A minibinder at an arginine-rich site on tRNA pseudouridine synthase C

One arginine stands out on a loop of the target, bacterial tRNA pseudouridine synthase C: three aspartates of the starting minibinder gather around it. Elsewhere, the second helix of this 75-residue binder lies against a target helix. Every structure and binding effect described here is inferred by computation, and none has been measured.

Target sequence: MPLSILYKDEDLVVIDKPPGLLVHRTDLDRRIQQVAMQRLRNQLGQPVFVVHRLDRGTSGVLLFALHREAARFLINEFQQRRVKKEYTALVRGYTDDCGEIDTPLYEKLDPICDAQADPNKAPQTALTEYKTLDRIELPCAVGRYATARYSLVRINPHTGRRHQIRRHFNYLSHPVIGDTTHGDHRHNRFFREQLGIDRMLLMSNRLEIRHPSSLDTLTVELPTEDLCNFSHLQEIAERHKRVG

Starting binder sequence: MSKKRTLQVGNVIITVEGDKVESEEVDDKSSGLSDEEILEMLKEMVDSIDDDSAKNKILLILVDHGHDKFLEFLF

Modelled complex:
Amino acid sequence: MPLSILYKDEDLVVIDKPPGLLVHRTDLDRRIQQVAMQRLRNQLGQPVFVVHRLDRGTSGVLLFALHREAARFLINEFQQRRVKKEYTALVRGYTDDCGEIDTPLYEKLDPICDAQADPNKAPQTALTEYKTLDRIELPCAVGRYATARYSLVRINPHTGRRHQIRRHFNYLSHPVIGDTTHGDHRHNRFFREQLGIDRMLLMSNRLEIRHPSSLDTLTVELPTEDLCNFSHLQEIAERHKRVG
Amino acid sequence: MSKKRTLQVGNVIITVEGDKVESEEVDDKSSGLSDEEILEMLKEMVDSIDDDSAKNKILLILVDHGHDKFLEFLF
């Protein structure tokens, strides 16, 4: 099935990455592994260059360069943090109307490669802003509660630490639904088994960059509704309330 | 203190300490390392970095010195 192209010109291409698809290869020897970059290269019949990534489970707006000079420009724009990123997620619980999460995050340690690593090394700075778009209560019975609360959130990360959004929302005790690493498996199971939703509910829905040739602002976005069928979830929530 | 990591990729030496990334041009001499061995060392270097801005600096160094064949494996 071909990748969805959201924007394409002579310098760059933007796709709607499906959830569960890796962005790039991790092994020179794995010729049969299908990753977004290789599929897009085959689909377009030309070289493509990775300039940033999304986690495997994250869906949405993903940018590739079409030549070396565009790749260099765009990687530099990410390096200088001039790219504006926006995500949409469904999280467990009711979040505040808005907030900032600035909890530092620890770097990953590899005991084999980092045998002399300093375990007392200070955590790395990280900053994530969010705004709650909507809240729902669904009939998810966990523990002693017959229902559970969830929030649809708009998220603007200002730094790029590994799994930053997922770790920051876990820190808030509002883990991203469908996240098998930082999430809550009981709520994930409810969504999978009762609602038929078996993906991480985190989507890159908007990316704003400077175009490598024109230097004008280029914005590519997806509707927040692409994350999940949220109106259906609202309908379920409203039916449940009518019984009370 | 962060561990210092240094790697020569053909005509460039890349040095990483914590999130600090530096490079130095050198004469391109065969080290006897295959592309696969160089890639593994690059992955270890990049994986030691949690900050995407510092990671992207390594990627820029690779592009600037003609080693962009490794980029697709390092993001």

That arginine is the target's Arg161. All mutations are in the binder, and each trial is compared with the parent sequence, the best design up to that point.

The first trial, D51E, is disfavored by the calculation. Binder Asp51, in a loop, forms salt bridges with target Arg81 and Arg161. Glutamate keeps the first but trades the second for a hydrogen bond to the backbone of target Gly160, while binder Ser53 loses a hydrogen bond to target Gln79. The shorter acid seems better placed to serve both arginines.

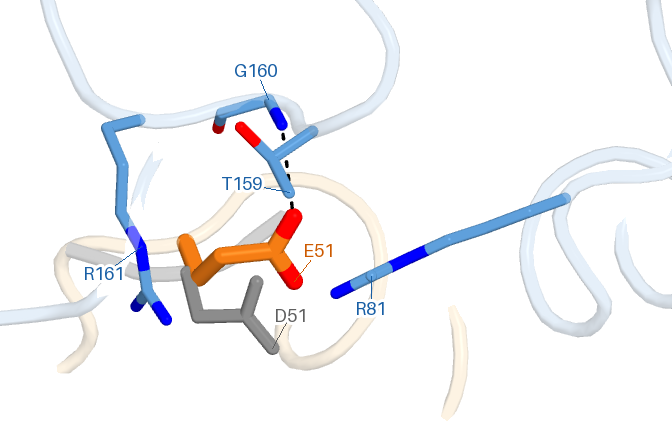
D51E near target Arg81, Gly160 and Arg161, with the old side chain gray, the new one orange and target residues blue. In every panel, a dashed line is a polar contact in that particular model; the description keeps to bonds found in a majority of the models.

With L59Y, predicted binding is stronger. Leu59, on the binder's second helix, only grazes target Ile75, whereas tyrosine rests against it, and binder Lys57 gains contact with target Gln79. The larger ring plausibly closes a nonpolar gap. Tyr59 enters the parent sequence.

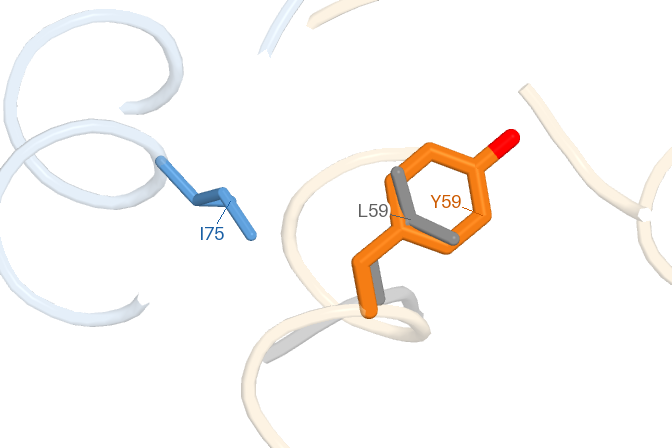
L59Y beside target Ile75.

L60W is predicted to be very harmful. Binder Leu60 nestles among Arg72, Ile75, Asn76 and Gln79 of the target helix. With tryptophan, the binder cannot be placed reliably, perhaps because the indole is too bulky for that space.

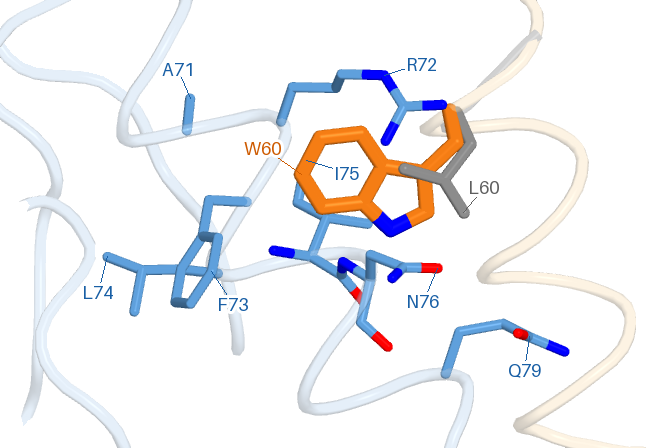
L60W laid onto the parent's pose, near target Arg72, Ile75, Asn76 and Gln79.

Combining D51W and F75N gives a much poorer predicted binder. One mutation removes the acid between target Arg81 and Arg161. The other puts a small polar amide in place of the binder's terminal ring, which touches target His24, Val50, Val51, His52 and Ile75. No dependable complex emerges, and either loss could be responsible.

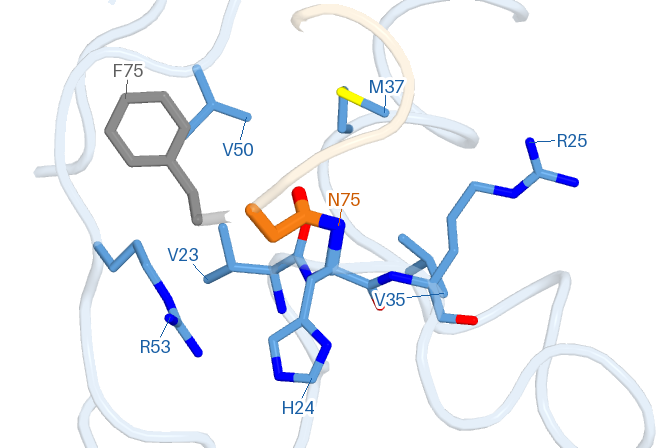
F75N near target His24, Met37, Val50 and Arg53.

K55F is strongly disfavored by the calculation. Binder Lys55, on the second helix, has no lasting contact with the target, and the variant's position is uncertain, so the contacts do not explain the result.

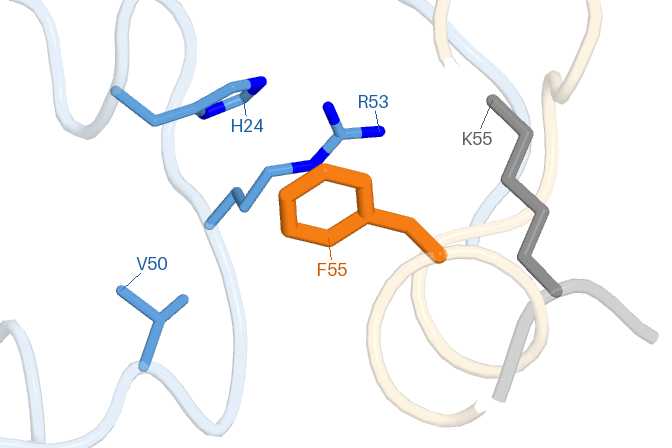
K55F near target His24, Val50 and Arg53.

The pair K3R and D19E is predicted to be helpful. Binder residue 3 makes no persistent contact before or after. Binder Asp19 only brushes target Gln124 and Arg161 in this parent, but Glu19 forms a salt bridge with that arginine, and binder Asp52 gains one with target Lys85. Glutamate's longer reach is a plausible cause, although neither mutation is tested alone. Both are carried forward.

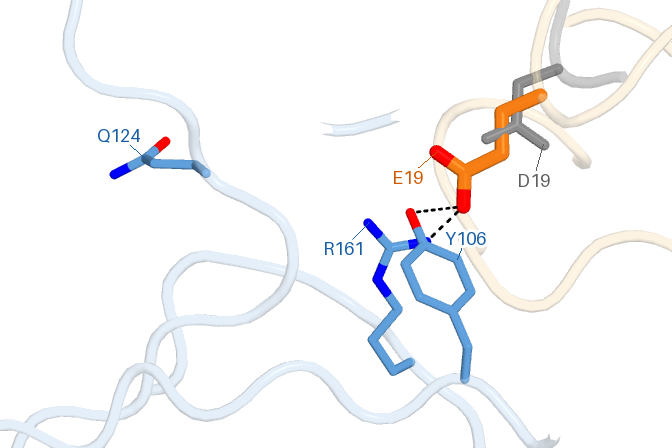
D19E near target Tyr106, Gln124 and Arg161.

Predicted binding is much weaker after N56Q. Binder Asn56 fits against target Ile75 and Gln79, where the two helices meet. An extra methylene may push the amide out of place, but there is no trustworthy model of the variant complex to show it.

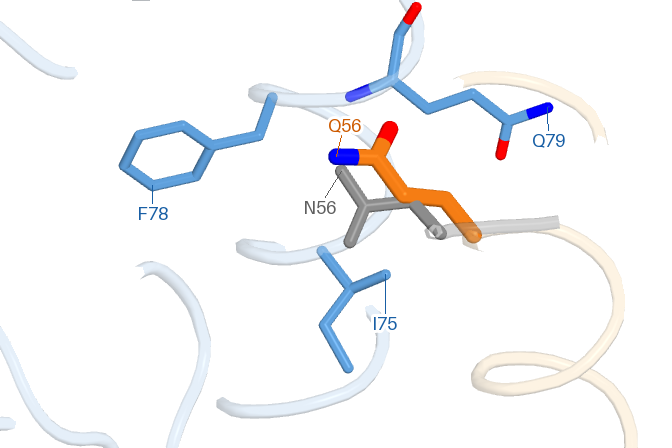
N56Q beside target Ile75, Phe78 and Gln79.

D68Q makes a far poorer predicted binder. Asp68, on the binder's third helix, lies against target Arg68 and pairs with its charge. Neutral glutamine cannot form that salt bridge, which may be why the variant finds no definite placement.

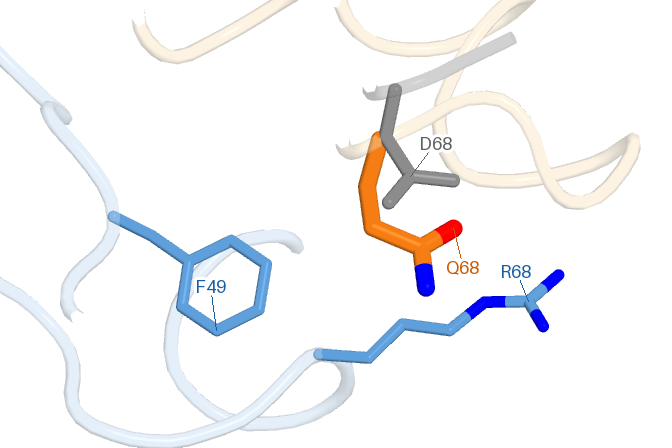
D68Q near target Phe49 and Arg68.

E36L together with Y59L is heavily disfavored by the calculation. Binder residue 36, on the first helix, gives up only a faint contact with target Leu28. Binder Leu59 still meets target Ile75, though with a smaller side chain. Binder Asp50 gains contact with target Glu107 and Arg162, while the bridge from binder Asp52 to target Lys85 disappears.

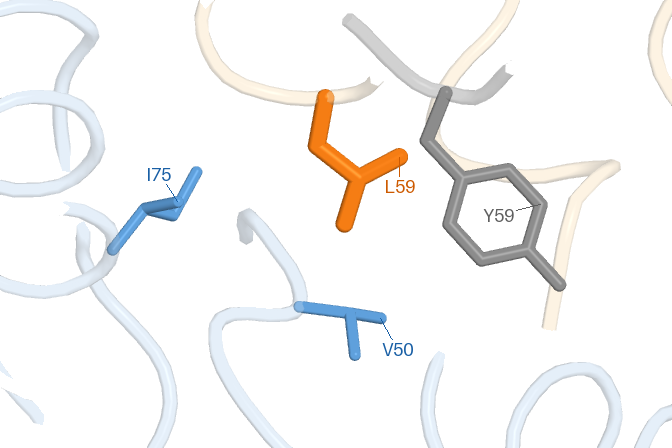
Y59L near target Val50 and Ile75.

Y59L alone is also predicted to be very harmful, so the preceding loss does not require E36L. Contact with target Ile75 persists, and binder Asp50 again reaches target Arg162. Tyrosine may fill the space better in this parent, but the contacts hardly account for so large an effect.

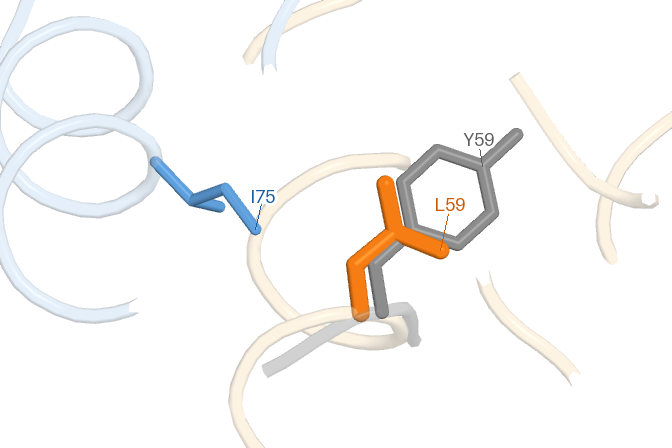
Y59L beside target Ile75.

With D50Q and K57H, predicted binding is far weaker. In the parent, the binder's loop residue Asp50 leans on target Arg161 and bridges to target Arg167, while binder Lys57 touches target Gln79. The variant has no clear binding mode. Losing an acid among arginines is a likely cost, but it cannot be separated from the change at position 57.

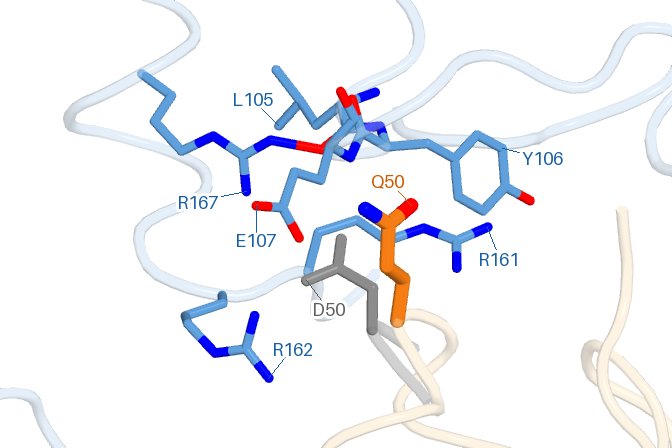
D50Q overlaid on the parent's pose, near target Arg161, Arg162 and Arg167.

E19D with D50E yields a poorer predicted binder. The shortened binder residue 19 keeps its salt bridge to target Arg161. Binder Glu50 loses the bridge to target Arg167 and lies against target Tyr106, Glu107 and Gln124, with a backbone hydrogen bond to Arg161. Repulsion from that nearby target glutamate may outweigh the new contacts.

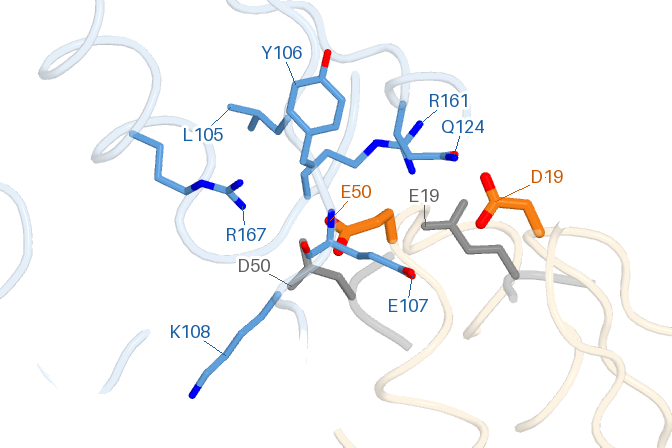
D50E and E19D near target Tyr106, Glu107, Gln124, Arg161 and Arg167.

D51N plus D64E is strongly disfavored by the calculation. Asparagine removes the charge facing target Arg81 and Arg161, and glutamate lengthens the binder acid that pairs with target Arg72. Either could upset a salt bridge, but the modelled complex is too uncertain to say which matters.

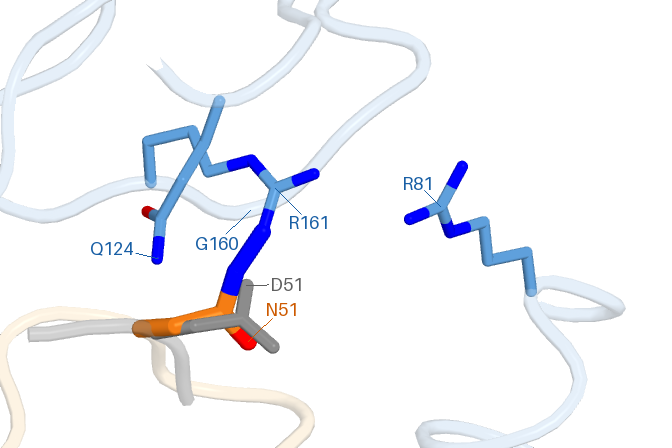
D51N near target Arg81, Gly160 and Arg161.

D50N and Y59E together are predicted to be very harmful. The first neutralizes the partner of target Arg167, and the second puts a charge where a ring covered target Ile75. Both are plausible liabilities, and the binder no longer settles convincingly on the site.

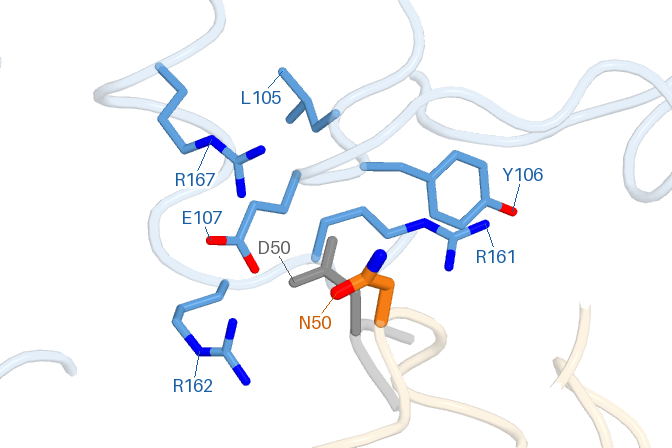
D50N laid onto the parent's pose, near target Arg161, Arg162 and Arg167.

N56H with F73Y leaves predicted binding about the same. Binder His56 keeps the contacts with target Ile75 and Gln79, adds target Phe78 and hydrogen-bonds to the backbone of target Val51. Binder residue 73, however, leaves target Arg25, Asp27 and Leu28 and only skims His24. Binder Ser53 gains contact with target Arg81, but polar links to target Lys85 and Gln79 are lost. Gains and losses may cancel, and the parent sequence stays.

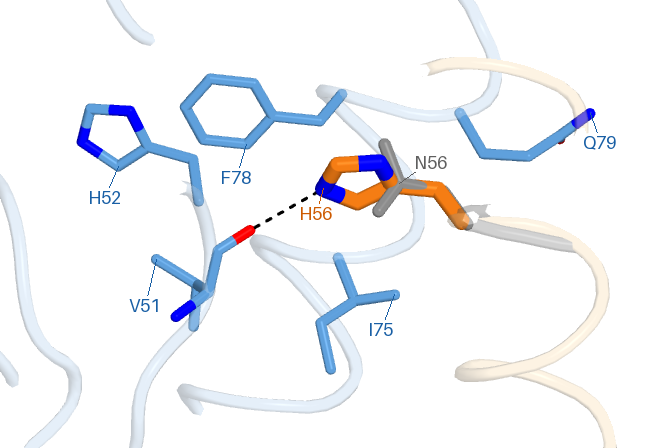
N56H near target Val51, Ile75, Phe78 and Gln79, with the old binder laid onto the new pose.

K55F combined with Y59L is favored by the calculation, and both are kept. The binder shifts on the target. Where its lysine had no lasting contact, Phe55 lies against target His52 and Arg53, and binder Leu59 reaches target Val50 and Val51 as well as Ile75. Binder Arg3 meets target Cys113, binder Arg5 bridges to target Asp110, and the backbone of binder Val46 hydrogen-bonds to target Arg53. Some contacts with target Arg72, Gln79 and Arg161 are given up.

Each mutation alone is strongly disfavored, although the K55F trial precedes K3R and D19E. One reading is that positions 55 and 59, a helical turn apart, do best with one aromatic ring between them, and that two rings crowd each other.

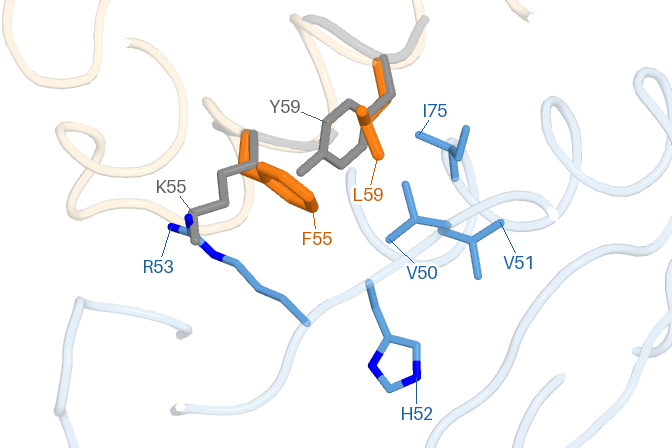
K55F and Y59L near target Val50, Val51, His52, Arg53 and Ile75, with the old binder laid onto the new pose.

This design is the best overall, a far better predicted binder than the start, with a confidently modelled interface. Position 59 has returned to leucine, so the net mutations are K3R, D19E and K55F.

Final binder sequence: MSRKRTLQVGNVIITVEGEKVESEEVDDKSSGLSDEEILEMLKEMVDSIDDDSAFNKILLILVDHGHDKFLEFLF

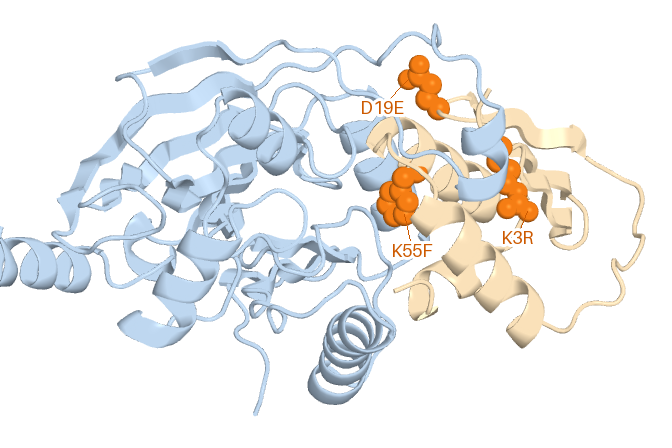
The final complex, with the target pale blue, the binder pale orange and side chains that differ from the start as orange spheres.

Against this target, the predictions favor acids facing the arginines. Binder Glu19 and Asp51 pair with target Arg161, and binder Asp50, Asp52, Asp64 and Asp68 pair with target Arg162, Arg53, Arg72 and Arg68, respectively. Binder Arg3 and Arg5 answer the opposite charge of target Asp110. The predictions also favor a closely fitted, largely nonpolar face on the binder's second helix: Phe55 against target His52 and Arg53, and binder Asn56, Leu59 and Leu60 around target Ile75.

They argue against tryptophan at binder position 60, glutamine at 56 or 68, and aromatic rings at both 55 and 59. Lengthening or neutralizing the binder's aspartates at 50 and 51, or making its Phe75 polar, also looks unfavorable, although most of that evidence comes from paired mutations.